The target is a phosphate ABC transporter substrate-binding protein from Gammaproteobacteria, and the binder is a 77-residue minibinder.

Target: MNTLKLTSCMAPNTDKFVKSLAEYLANRLNIQIEACLDISWQEREEGFDAGDIDICWICGLPYIWKVDKPISQVELLATPVLKGKRYRNTAVYYSDVVVHMDSPIRNFADLEGKRWSYNEPLSHSGTYVVRDHLAKMGKDYRYFGKVVESGAHQNSIKMILDKQIDASAIDSWVLELELKKHPELASKLRIIDTLGPSSFPPWMISKHVPVEFRRRIKHLLVEMHHDPVGRSILDKVEISHFAATEDKDYDPIRKMAQSAEKIEWAEI

Starting design: GIKMTDEEREILEMFLEQLEKFGITLDEEDLENFTDENGWIDLKLLFAYYKFYYDNFADEDQDVDFFNWALEKYGEQ

The binder's third helix lays Leu45, Tyr49, Phe52, Asn56 and Phe57 across a target patch that includes Leu179, Pro183, Ala186 and Ile191. On its second helix, Phe34 meets the target's Pro183, while Glu29 and Asp30 form salt bridges with the target's Lys236 and Lys180.

All structures and binding outcomes here are computed, and none has been tested experimentally. Each variant is compared with the baseline, the best design up to that point.

## Variant 1

Q: Are K21E and Y49S together predicted to be good or bad for binding?

A: Bad, and the variant has no reliable pose. Lys21, in helix 1, only grazed the target's Lys85, whereas Tyr49 covered its Leu179, Lys180 and Pro183. Losing that ring is a plausible cause, though the charge reversal may contribute.

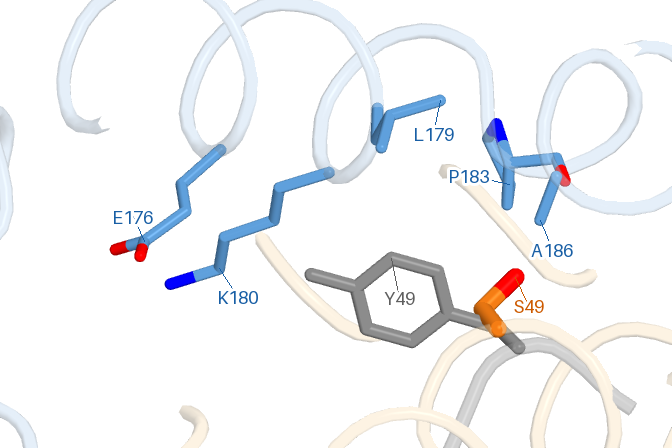
Y49S laid onto the earlier pose near Leu179, Lys180 and Pro183, with the old side chain gray, the new one orange and target residues blue. Each close-up shows one of several predicted models, with close polar atoms joined by dashes; the description keeps to bonds found in a majority of the models.

## Variant 2

Q: Is the Q62N, F67Y variant predicted to bind worse than the baseline?

A: No, better, and it becomes the baseline. Loop residue 62 loses a faint touch on the target's Lys85, and residue 67, in helix 4, has no lasting contact either way. The binder's Phe57 newly meets the target's Leu175, suggesting an indirect benefit.

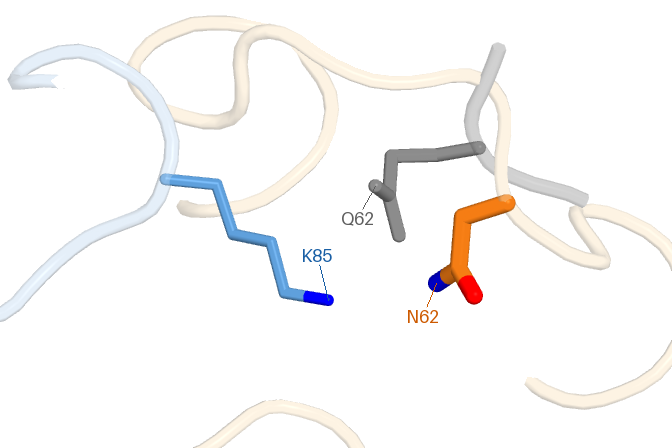
Q62N beside the target's Lys85.

## Variant 3

Q: If the baseline acquires D27T, which way does predicted binding move?

A: Downward, most likely, with no dependable pose. Loop residue Asp27 formed a salt bridge with the target's Lys236, which uncharged threonine cannot replace.

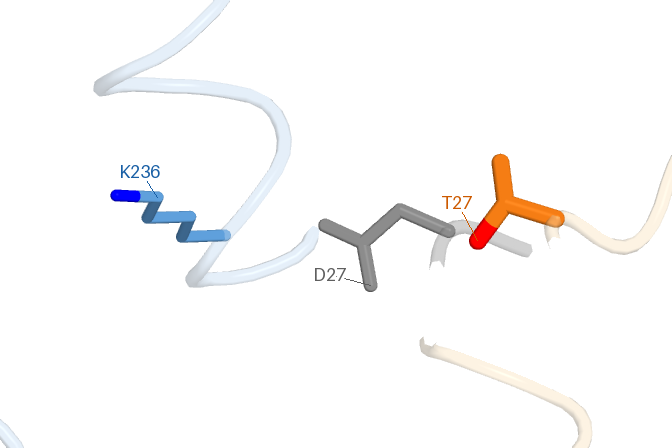
D27T beside the target's Lys236.

## Variant 4

Q: Is the E60M variant a stronger predicted binder than the baseline?

A: No, about equivalent, so it is not kept. Neither glutamate nor methionine at this loop position stays in contact with the target.

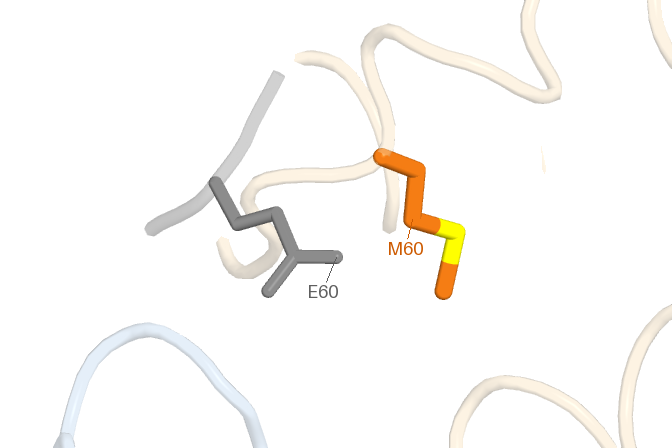
E60M with the old binder laid onto the new pose and no target residue close enough to draw.

## Variant 5

Q: Is F34R good or bad for modeled binding?

A: Good, by a large margin, making this the baseline. Arginine keeps phenylalanine's contact with the target's Pro183 and adds hydrogen bonds to the backbone of Leu179 and Lys180, whose carbonyls probably suit its positive tip.

Elsewhere, the binder's Phe22 and Thr25 gain backbone hydrogen bonds to the target's Lys85 and Lys180 respectively, and its Asp61 pairs with Lys85. The binder's Asn33 releases the target's Lys180 and Lys181, and Phe57 leaves Leu175. The benefit may partly reflect this wider rearrangement.

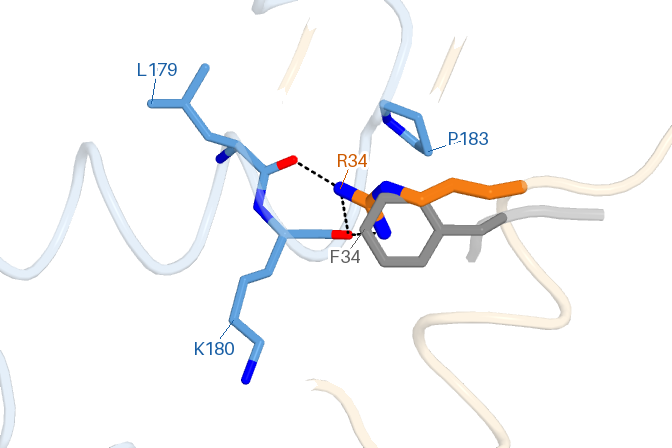
F34R beside the target's Leu179, Lys180 and Pro183.

## Variant 6

Q: Is the R34F, L71K variant expected to bind worse than the baseline?

A: Yes, far worse. Phenylalanine still meets the target's Pro183 but lacks arginine's hydrogen bonds. The binder's Asn33 and Phe57 recover their earlier contacts, while Phe22 and Thr25 lose their backbone bonds and Asp59 loses a salt bridge with the target's Lys85. Residue 71 stays off the target, but lysine could unsettle helix 4, so either mutation may be responsible.

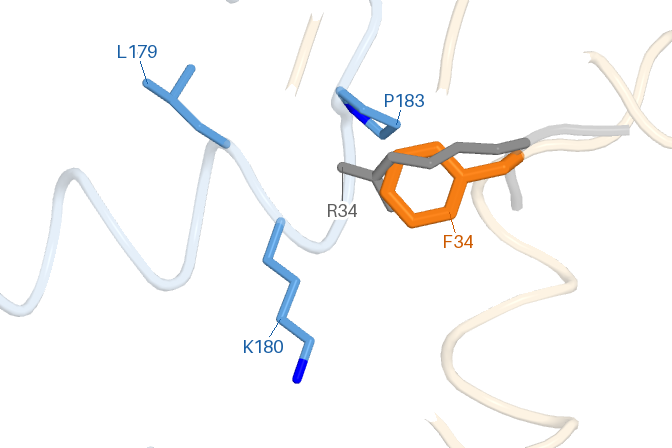
R34F beside the target's Leu179, Lys180 and Pro183.

## Variant 7

Q: Suppose the baseline acquires I24V and Y74F: where does predicted binding go?

A: Probably nowhere, and neither is adopted here. Both are conservative changes, in a loop and helix 4 respectively, without lasting target contact before or after.

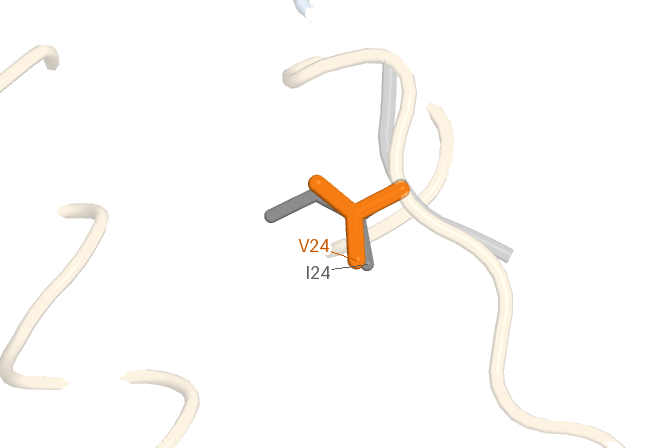
I24V, with no target residue near enough to show.

## Variant 8

Q: Does F57E give a stronger modeled binder than the baseline?

A: No, a much weaker one. Phe57, in helix 3, rested against the target's Arg86. Glutamate keeps that contact and adds a salt bridge, but also sits near the target's Glu176. Repulsion between like charges and loss of the aromatic surface probably outweigh the new pairing.

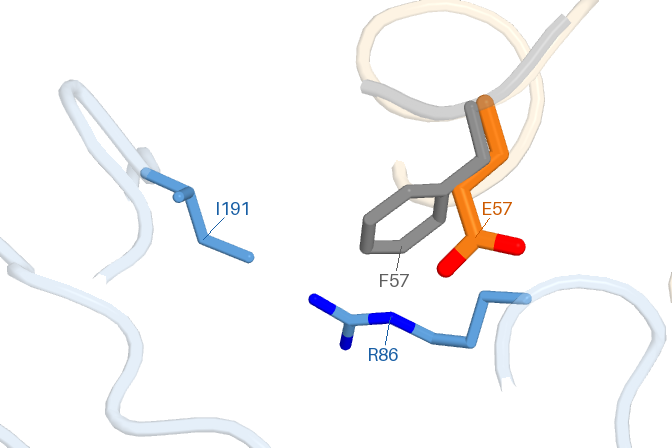
F57E beside the target's Arg86 and Ile191.

## Variant 9

Q: Are G23E, A48D and N56L together good or bad for predicted binding?

A: Very bad. Loop residue Gly23 skimmed the target's Lys83 to Lys85; glutamate presses against Gly84 and Lys85 and hydrogen-bonds to Gly84's backbone. In helix 3, Ala48 brushed the target's Ala186 and Ser187, and aspartate leans on Ser187. Residue 56 still meets the target's Ile191.

These contacts do not explain the drop. Lost glycine flexibility or a partly buried aspartate might, but neither is tested separately.

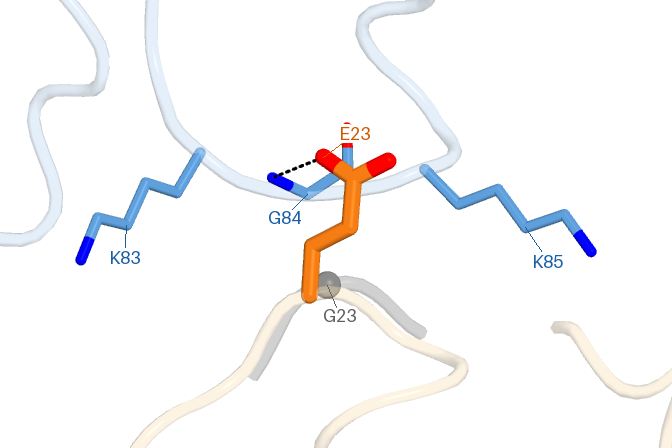
G23E beside the target's Lys83, Gly84 and Lys85.

## Variant 10

Q: Is the N56Q, D59A variant a worse predicted binder than the baseline?

A: Yes, much worse, and its placement becomes uncertain. Asn56 lay against the target's Ile191, where longer glutamine may fit poorly. Alanine removes the loop charge that paired Asp59 with the target's Lys85. Either could matter.

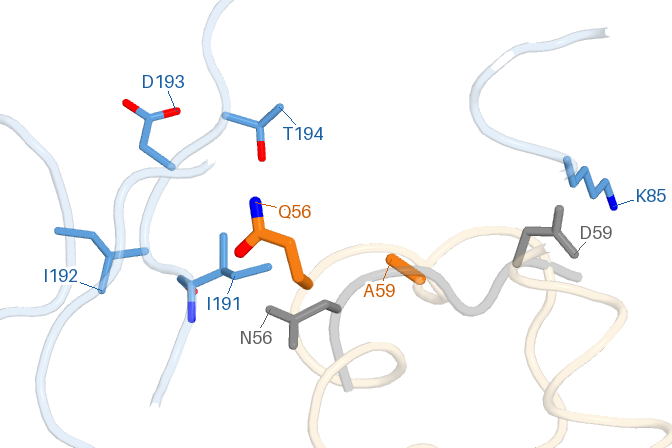
N56Q and D59A with the target's Lys85 and Ile191 to Thr194.

## Variant 11

Q: If the baseline takes on F22L, which direction does modeled binding move?

A: Sharply downward, most likely. Phe22, in helix 1, shared a backbone hydrogen bond with the target's Lys85; leucine only brushes Gly84 and Lys85. The ring may therefore hold the binder's backbone in position. New packing of the binder's Tyr53 against the target's Glu176 and Leu179 does not compensate.

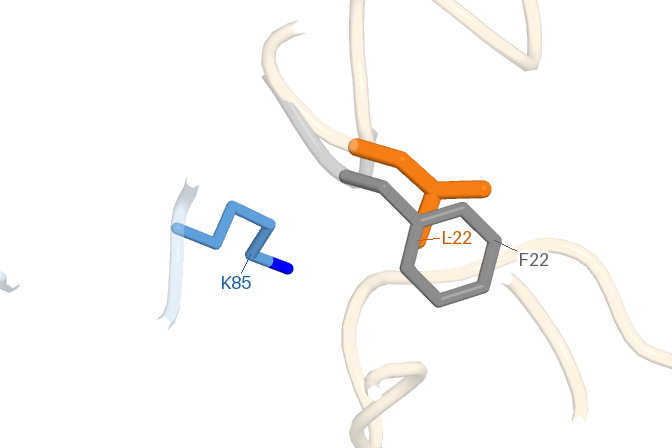
F22L beside the target's Lys85.

## Variant 12

Q: Is the variant with I24V alone expected to bind more strongly than the baseline?

A: No, about equally, and the baseline stays. Isoleucine had no persistent target contact, and the slightly smaller valine merely grazes the target's Glu238.

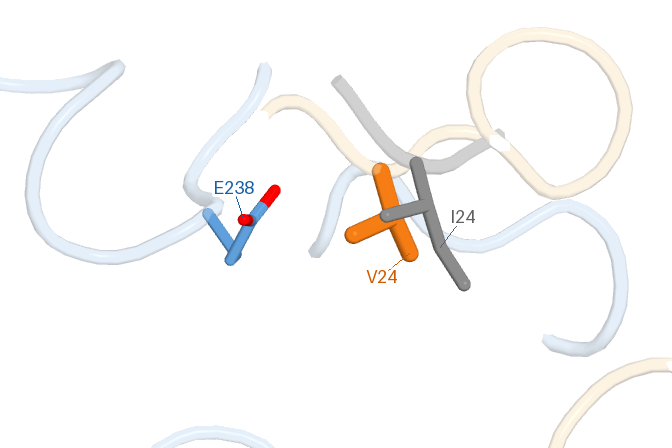
I24V beside the target's Glu238.

## Variant 13

Q: Are I24V, L43F and V64P together good or bad for computed binding?

A: Neither, so the baseline stands. Val24 again brushes the target's Glu238. Residues 43 and 64, in helices 3 and 4, remain off the interface, which may explain the tolerance for a bulky ring and a rigid proline.

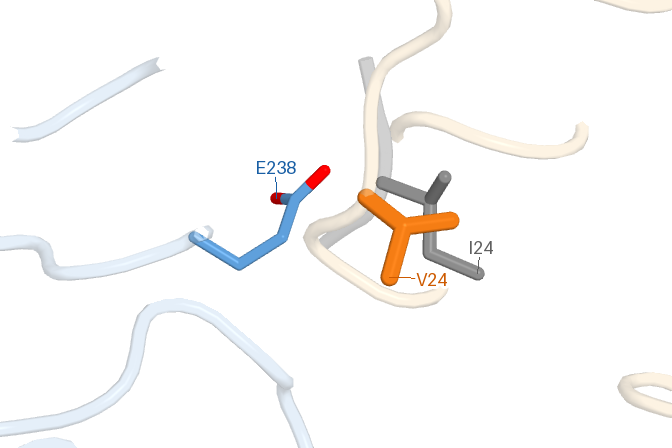
I24V near the target's Glu238.

## Variant 14

Q: Is the D61N variant predicted to bind worse than the baseline?

A: No, it is roughly equivalent and is not retained. Neutral asparagine loses this loop position's salt bridge with the target's Lys85. The binder's Asp59 also pairs with that lysine in the baseline, perhaps making Asp61 dispensable.

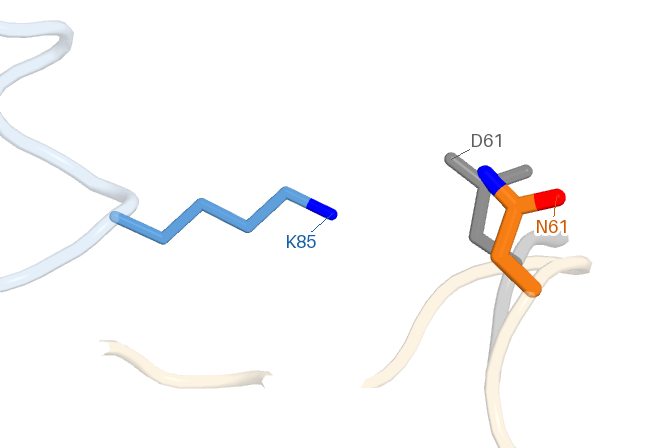
D61N beside the target's Lys85.

## Variant 15

Q: With N38D added to the baseline, which way would predicted binding shift?

A: It probably stays flat, and the baseline is unchanged. This loop position holds no steady contact with the target, with or without the negative charge.

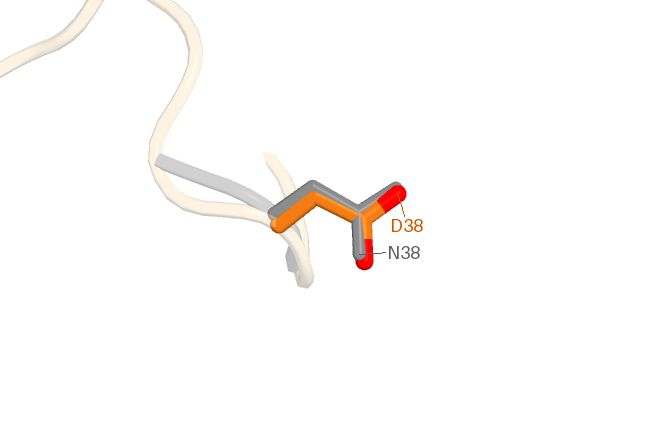
N38D, with no target residue close enough to appear.

## Variant 16

Q: Is the I24V, R34F, V64P variant a stronger predicted binder than the baseline?

A: Yes, stronger, and it becomes the baseline. Phe34 gives up arginine's hydrogen bonds but stays on the target's Pro183. The binder's Asn33 regains its hydrogen bond to the target's Lys180 backbone and its contact with Lys181, while Phe57 picks up the target's Ile191. Residues 24 and 64 make no lasting contact.

Unlike in variant 6, the backbone bonds of the binder's Phe22 and Thr25 survive R34F. The value of residue 34 thus seems to depend on context, and no single mutation can take the credit.

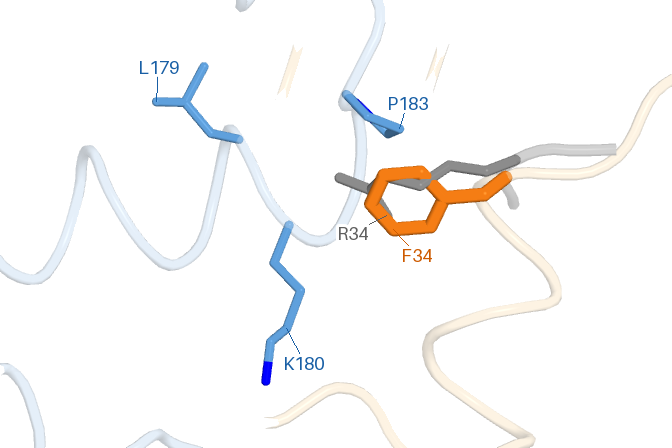
R34F with the target's Leu179, Lys180 and Pro183.

## Variant 17

Q: Are D30E, Y53Q and F57W together good or bad for predicted binding?

A: Very bad, leaving no trustworthy pose. Asp30 paired with the target's Lys180, Tyr53 in helix 3 grazed its Glu176, and Phe57 lay against its Arg86 and Ile191. A longer acid, a lost ring or a larger ring could each disturb the fit.

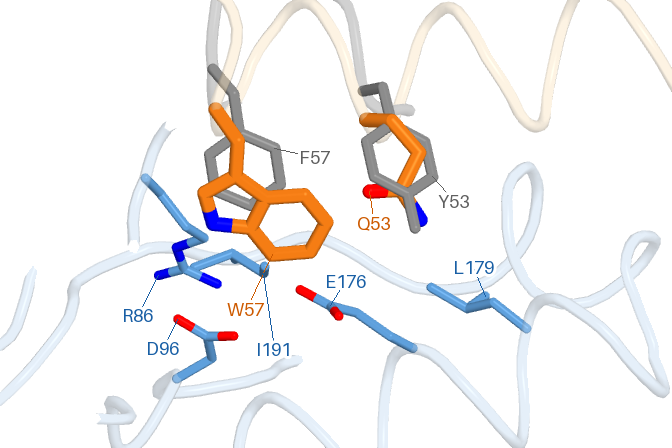
F57W and Y53Q with the target's Arg86, Glu176, Leu179 and Ile191.

## What the target wants

Variant 16 is the best design overall, with a confidently modeled interface and far better predicted binding than the start. It carries I24V, Q62N, V64P and F67Y, none in steady contact with the target, so their influence is probably indirect.

Final design: GIKMTDEEREILEMFLEQLEKFGVTLDEEDLENFTDENGWIDLKLLFAYYKFYYDNFADEDNDPDFYNWALEKYGEQ

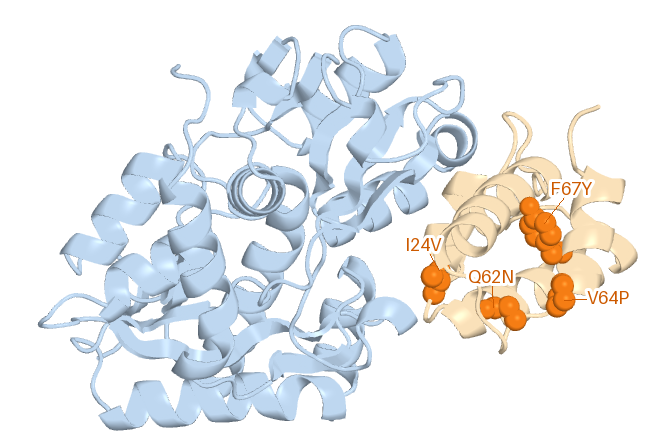
The final complex, with the target pale blue, the binder pale orange and side chains that differ from the start as orange spheres.

The predictions favor a largely nonpolar, aromatic face on binder helix 3: Leu45, Tyr49, Phe52 and Phe57, with compact Asn56, covering the target's Leu179, Pro183, Ala186, Ile191 and Arg86. Binder position 34 can meet the target's Pro183 with phenylalanine or arginine, depending on context.

Around that face, they favor binder acids opposite target lysines: Asp27 and Glu29 at Lys236, Asp30 at Lys180, and Asp59 at Lys85, where Asp61 appears optional. Hydrogen bonds involving backbone link the binder's Phe22 to the target's Lys85, and its Thr25 and Asn33 to Lys180.

On the binder, the predictions argue against replacing Phe22 with leucine, neutralizing Asp27, or putting an acid at position 57, near the target's Glu176. Changes at binder positions 23, 30, 48, 49, 53, 56 and 59 also call for caution, although they fare poorly only in combinations and are never tried alone.